# Designing a minibinder against a RelE/ParE family toxin

A phenylalanine lies exposed on a strand of this target, its ring met by both greasy and charged side chains from a binder helix. Nearby are more phenylalanines, a valine and several positive charges. The target is a type II toxin-antitoxin system RelE/ParE family toxin from Nitrobacteraceae, and the binder is a helical protein of 93 residues.

Target sequence: MFPVKLRWSDTARRELEQIFAFVRERSPASARSVAQRILHRARFLREFPFSGKESQVAGVRRLFVVNYPYVILYEIHQSDDEVLIVSVRHTARKQPPAED

Starting binder: NEELEKMKKLYIEKISDFIEDLGNLIKHTLKDLKEILRMIEYAKKYGENPEERVKELSELYIKVVIKMFKGIIEILNLIKEAVEMLIKVLAAM

The predicted pose of the binder on its target:
Amino acid sequence: MFPVKLRWSDTARRELEQIFAFVRERSPASARSVAQRILHRARFLREFPFSGKESQVAGVRRLFVVNYPYVILYEIHQSDDEVLIVSVRHTARKQPPAED
Amino acid sequence: NEELEKMKKLYIEKISDFIEDLGNLIKHTLKDLKEILRMIEYAKKYGENPEERVKELSELYIKVVIKMFKGIIEILNLIKEAVEMLIKVLAAM
Repeated sequence: MFPVKLRWSDTARRELEQIFAFVRERSPASARSVAQRILHRARFLREFPFSGKESQVAGVRRLFVVNYPYVILYEIHQSDDEVLIVSVRHTARKQPPAED
Repeated sequence: NEELEKMKKLYIEKISDFIEDLGNLIKHTLKDLKEILRMIEYAKKYGENPEERVKELSELYIKVVIKMFKGIIEILNLIKEAVEMLIKVLAAM
């Protein structure tokens, strides 16, 4: 009903920085735009935390970023009126096979 | 080619996901609106100053409706952007 707090995990912050660096290296003109679109999309969750589709991992929801190949993974912590961004991942990235 | 096919599948998935996002937004907002109506009925029946509390809750109800429509518009724009990209991909195939 009221806006929730939006918090970024250490992992998600690092992933966003890595995405920015990756895009800047390949397309400097797009780097700010991709970061702004990810941040803007995540801020949507302050008003609408339940809008994202539930993922295969219990308690984790996903939110696609339009025009960039990234997905935002997040948790809702209702007792704290908080959304935690747990990860920002590339949509085509496969999980690596289990090591050994 | 294979890259265009991957892009096509990605944008179809995004459009479907955005439509689900829209459904989730509406569903949960309607849940909030129903709760506000319950709070209004409670204030009418048990409130010490029901007129003022009902006015306050009615204003909240209106704010939540406006917020819902603003959110709907934002998701519709995402769908429009994704459909535009899908059309470009299909035209290139």

Every structure and binding effect described here is predicted by computation, not measured. Each variant is compared with the parent, meaning the best design so far, and all changes are made in the binder.

## E35W and E81Y

What do two aromatic rings do in place of glutamates? With E35W and E81Y, predicted affinity decreases sharply. In the parent, binder Glu35 touches target Met1, while Glu81 forms a salt bridge with target Arg37, hydrogen-bonds to Asn67 and rests against Val66. The variant cannot be placed reliably, and this pair alone does not show which change is responsible.

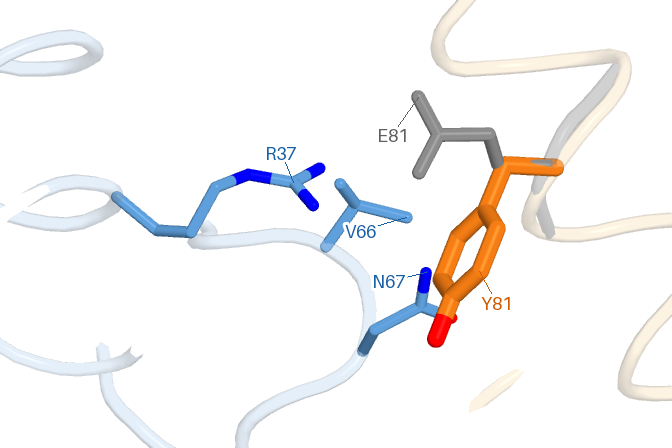
E81Y overlaid on the parent's pose near target Arg37, Val66 and Asn67, with the old side chain gray, the new one orange and target residues blue. Only one of the repeated predictions is pictured each time, with dashes for its possible hydrogen bonds; the text follows the consensus of the predictions, so the two can differ.

## E81Y

How does the tyrosine fare by itself? E81Y is computed to be strongly unfavorable, again with no dependable binding arrangement. It is enough to produce a large loss without Trp35. The ring may be too bulky for the space beside target Val66.

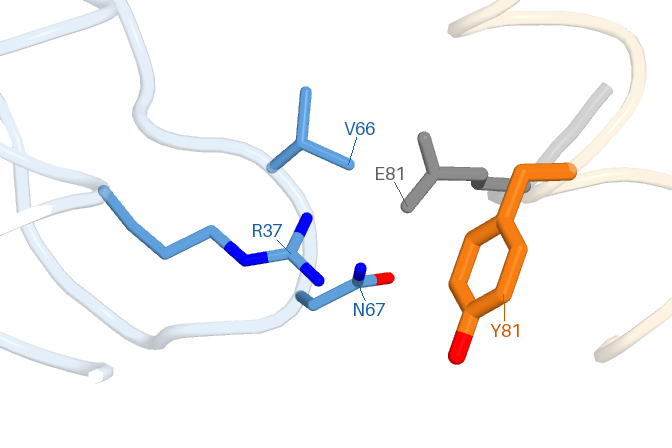
E81Y beside target Arg37, Val66 and Asn67.

## I12E and F18H

What if two hydrophobic residues on the first helix turn polar? The calculation heavily disfavors I12E with F18H, and leaves the binder's position uncertain. Binder Ile12 has no consistent target contact, whereas Phe18 lies against target Phe64 and Val66. Histidine plausibly suits that greasy patch less well, though Glu12 could also contribute.

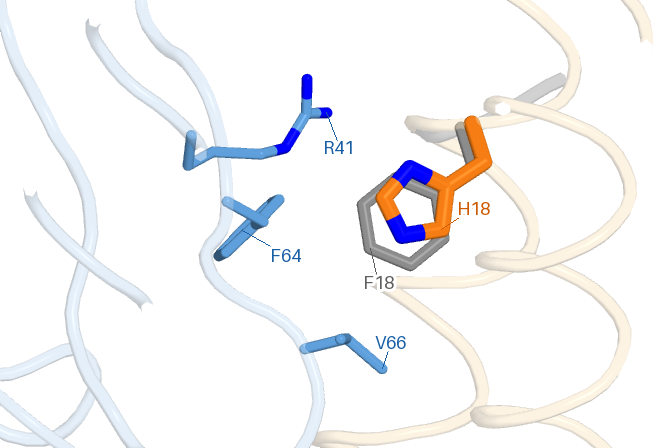
F18H overlaid on the parent's pose near target Arg41, Phe64 and Val66.

## F18Y

Does a single added hydroxyl matter here? F18Y is predicted to diminish binding greatly, and no reliable complex emerges. Tyrosine keeps the ring that meets target Phe64 and Val66, so the likely trouble is a polar tip with too little room or no hydrogen-bond partner.

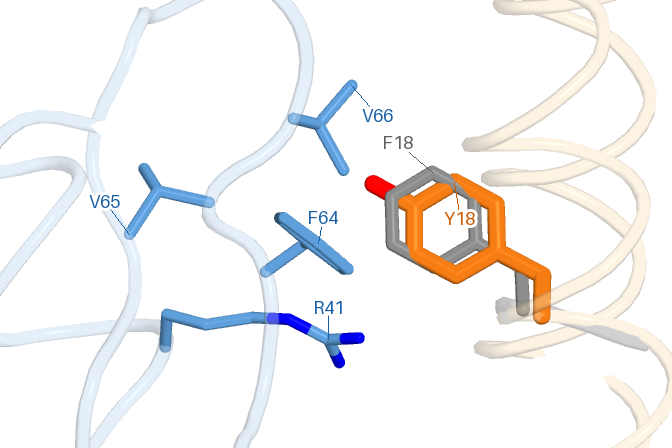
F18Y among target Arg41, Phe64, Val65 and Val66.

## G71W

What happens when the smallest residue becomes the largest? Predicted affinity drops steeply with G71W. Binder Gly71, on the second helix, only grazes target Phe44 and Phe48. The variant has no trustworthy placement, but a reasonable inference is that glycine lets the helix approach those rings and tryptophan gets in the way.

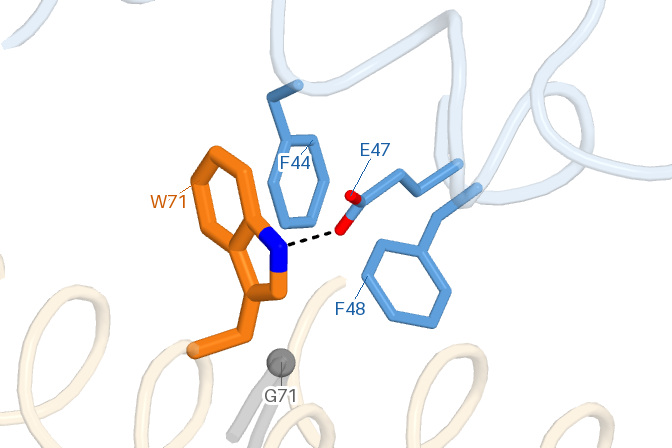
G71W facing target Phe44, Glu47 and Phe48.

## D17Y and H28L

Can more hydrophobic side chains stand in for two polar ones? D17Y with H28L is strongly disfavored by the calculation, which finds no convincing way to seat the binder. In the parent, Asp17 pairs with target Arg62 and touches Phe64, while His28 leans on target Phe50. Losing the salt bridge could be costly, but the two effects cannot be separated.

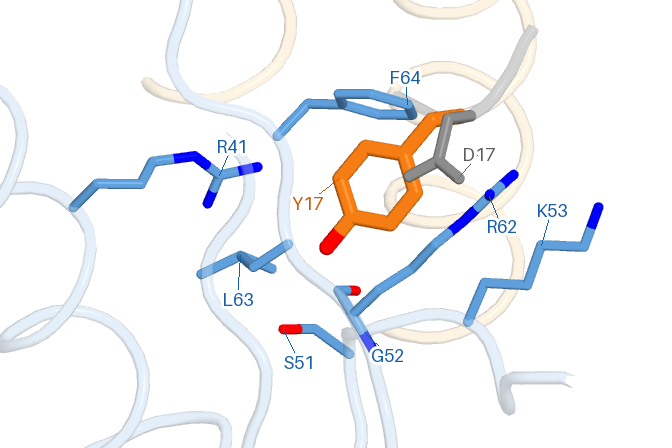
D17Y overlaid on the parent's pose near target Lys53, Arg62 and Phe64.

## D32E

What does a longer acid do at the target's N-terminus? D32E leaves predicted affinity about the same. Binder Asp32 touches target Met1 and hydrogen-bonds to its backbone, whereas Glu32 meets Phe2 instead. Elsewhere, binder Asp21 gains a backbone hydrogen bond with target Ser51, while binder Lys67 loses its bonds to target Met1 and Glu47. These shifts may offset each other, and the parent stays.

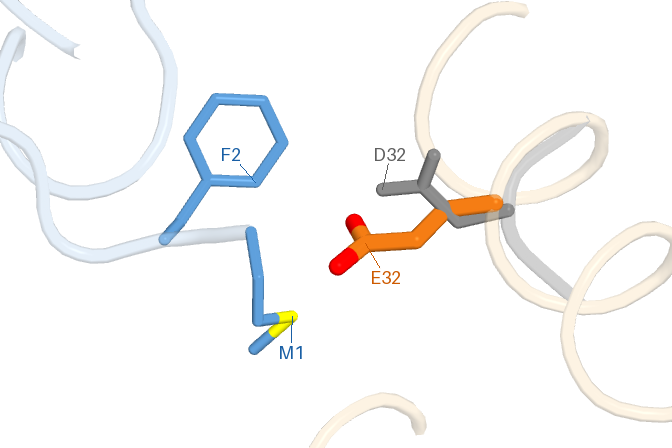
D32E next to target Met1 and Phe2.

## E35K and E81V

How do lysine and valine compare with the glutamates at 35 and 81? Together, E35K and E81V are predicted to boost binding, and this variant becomes the parent. Binder Lys35 still touches target Met1. Val81 gives up the polar links to target Arg37 and Asn67 but stays against Val66, and binder Asp21 gains a backbone hydrogen bond with target Ser51.

A compact hydrophobic group may suit Val66 better than an acid or a large ring does, although neither change can claim the credit alone.

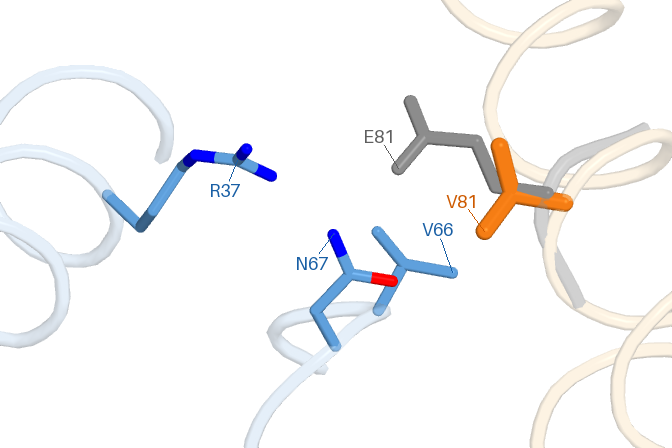
E81V near target Arg37, Val66 and Asn67.

## Y11K and V81M

What about a longer side chain at 81 alongside a lysine at 11? Y11K with V81M is computed to be unfavorable, so the parent stands. Binder Tyr11 brushes target Val66 and Asn67, while Lys11 makes no lasting contact. Met81 still reaches Val66. Binder Lys14 loses its hydrogen bond to the Val66 backbone, and Asp17 loses touch with target Lys53. Either change might have nudged the first helix.

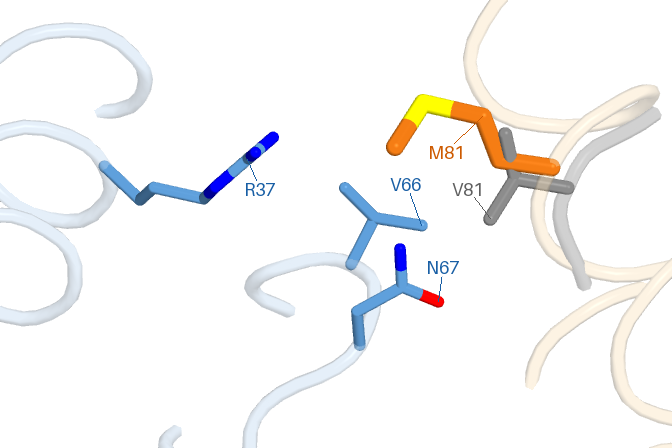
V81M near target Arg37, Val66 and Asn67.

## F18H and L78E

Can the residues around target Val66 be polar? With F18H and L78E, predicted affinity decreases by a wide margin, and the complex is poorly defined. In the parent, binder Phe18 and Leu78 both contact Val66, with Leu78 also meeting target Arg41. An acid might pair with that arginine, but both changes remove hydrophobic cover from the valine, which probably matters more.

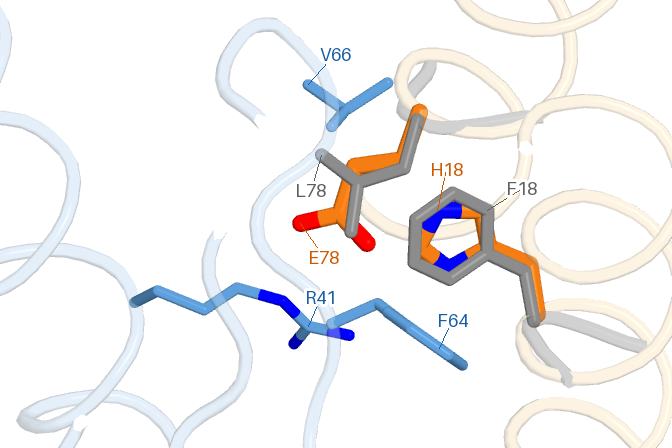
F18H and L78E overlaid on the parent's pose near target Arg41, Phe64 and Val66.

## L25V

What does trimming a leucine do? L25V is favored by the calculation and joins the parent. Binder Val25 contacts target Phe44 and Phe48, just as leucine does. Binder Asp17 gains a salt bridge with target Lys53, while Asp21 loses its backbone hydrogen bond with Ser51. The shorter side chain may let the helix settle more comfortably against the rings.

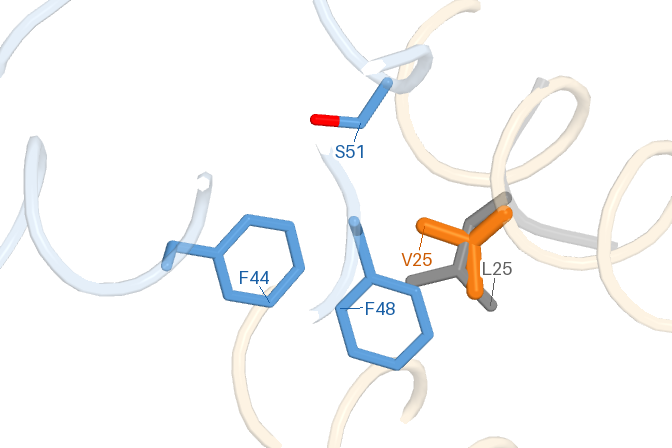
L25V against target Phe44, Phe48 and Ser51.

## K14F

Would a ring suit a position beside target Phe64? K14F is computed to be highly unfavorable. Binder Lys14 lies along Phe64 and hydrogen-bonds to the backbone of target Val65, Val66 and Tyr68. Phenylalanine trades those bonds for contact with Val66 and Pro69 while still touching Phe64. Binder Asp17 also loses its salt bridge with target Lys53, and Leu78 parts from Val66, suggesting that the rigid ring displaces its neighbors.

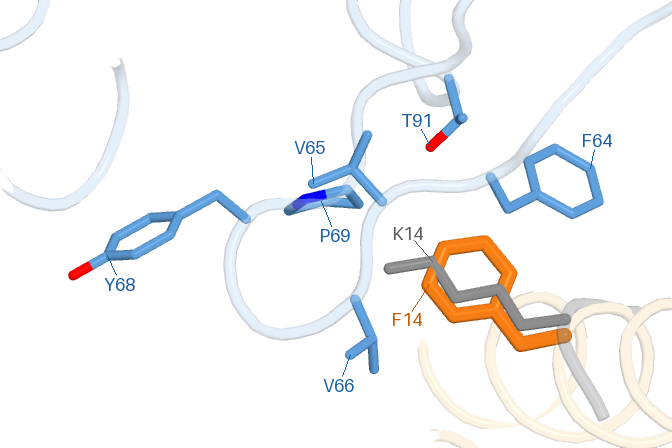
K14F among target Phe64, Val65, Val66, Tyr68 and Pro69.

## K14D

And if the charge at 14 is reversed? K14D is predicted to diminish binding severely, leaving the binder without a clear placement. Aspartate is too short to lie along target Phe64 as lysine does, and its negative charge is probably unwelcome near the loop's backbone carbonyls.

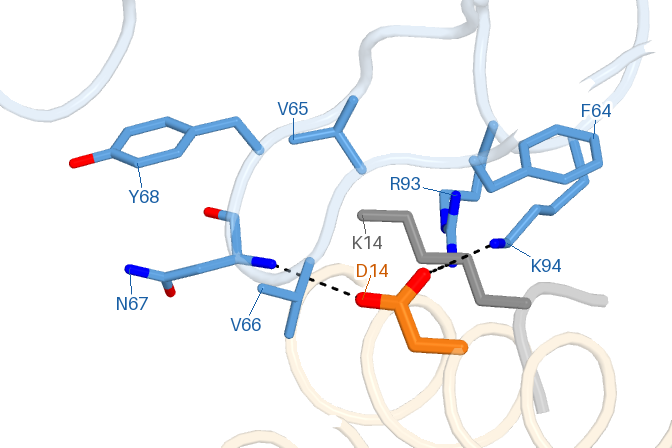
K14D near target Phe64, Val65, Val66 and Tyr68.

## E74Y

Is a tyrosine useful beside target Phe44? E74Y is computed to be roughly neutral and is not carried forward. Binder Glu74 hydrogen-bonds to target His40 and touches Phe44. Tyr74 drops the bond but lies against His40, Arg41 and Phe44, so broader contact seems to make up for it.

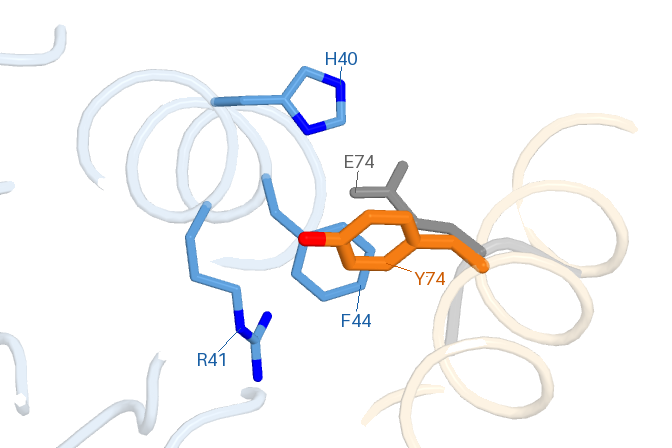
E74Y beside target His40, Arg41 and Phe44.

## D21E

What does extra reach do for the acid facing target Arg41? Predicted affinity increases with D21E, giving a new parent. Binder Glu21 keeps the salt bridge with Arg41 and the contact with target Ser51, and now touches Leu63 too. The added methylene probably fills space while leaving the charge within range of its partner.

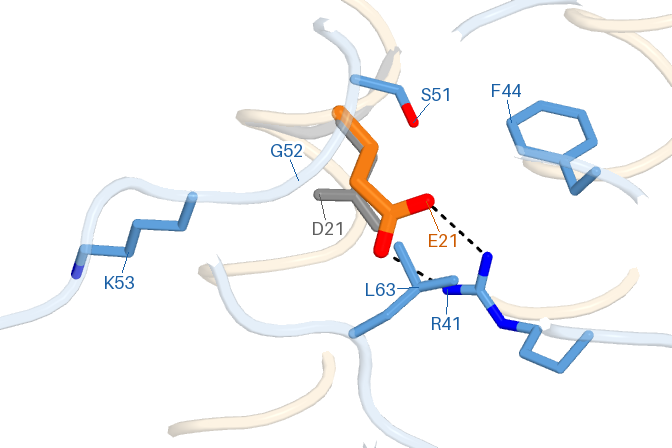
D21E among target Arg41, Ser51 and Leu63.

## E13Q and V25Y

How does the binder respond to a neutral amide at 13 and a ring at 25? The calculation strongly disfavors E13Q with V25Y and gives no credible bound structure. In the parent, Glu13 pairs with target Arg62 and touches Phe64, while Val25 meets target Phe44 and Phe48. Glutamine cannot form the salt bridge and tyrosine may crowd the rings, so either could be responsible.

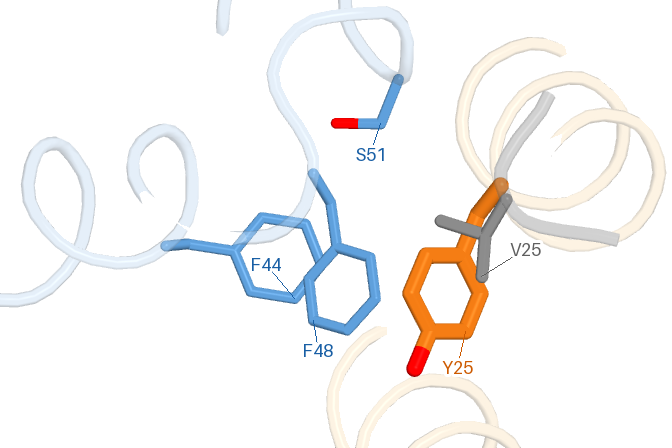
V25Y overlapping the old side chain's position, near target Phe44, Phe48 and Ser51.

## K14M

What if position 14 stays long and flexible but loses its charge? K14M makes little difference to predicted affinity, and the parent is retained. Binder Met14 keeps the contact with target Phe64 but none of lysine's backbone hydrogen bonds, and Glu21 loses touch with target Leu63. Those bonds therefore appear dispensable. Taken with phenylalanine and aspartate, this suggests that a slender chain along Phe64 is what counts.

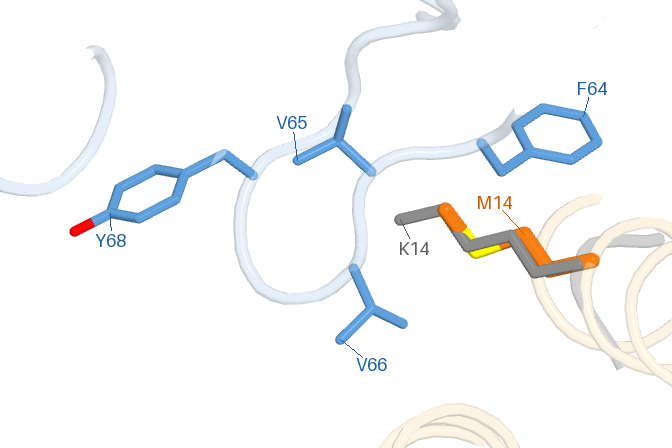
K14M near target Phe64, Val65, Val66 and Tyr68.

## The resulting design

The best design carries D21E, L25V, E35K and E81V. Its predicted binding is far stronger than the starting binder's, and its interface is modelled with confidence.

Final binder: NEELEKMKKLYIEKISDFIEELGNVIKHTLKDLKKILRMIEYAKKYGENPEERVKELSELYIKVVIKMFKGIIEILNLIKVAVEMLIKVLAAM

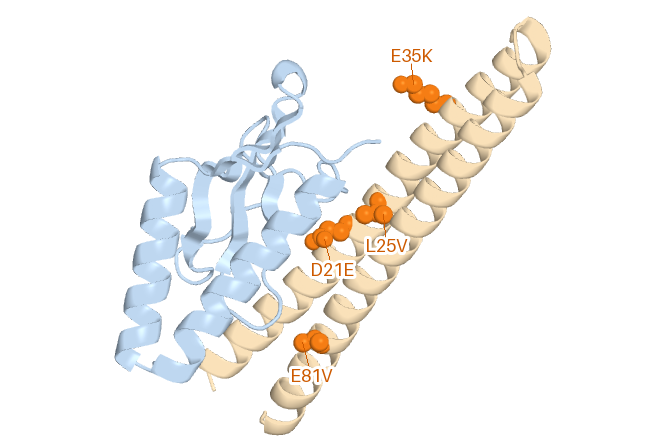
The final complex, with the target pale blue, the binder pale orange and the side chains that differ from the start as orange spheres.

## What this target wants from a binder

The predictions favor close-fitting hydrophobic cover over two patches. At target Phe64 and Val66, that means phenylalanine at binder position 18 and a long, unbranched lysine or methionine at 14. Leu78 and Val81 complete the cover, though the evidence for each comes from paired changes. At target Phe44 and Phe48, the calculations prefer valine to leucine at 25, and glycine to tryptophan at 71.

Around these patches, the favored design sets acids against the target's positive charges. Binder Glu21 meets Arg41 and is preferred to aspartate, Glu13 and Asp17 meet Arg62, and Asp17 also reaches Lys53. The last two acids are changed only in pairs, so their individual worth is uncertain. Position 32 accepts either acid, and 74 accepts glutamate or tyrosine.

The predictions argue against large rings at 14, 71 and 81, aspartate at 14, and even an added hydroxyl at 18. Histidine at 18 and tyrosine at 17 or 25 are also suspect. On this surface, the calculations tend to reward small adjustments of fit over added bulk.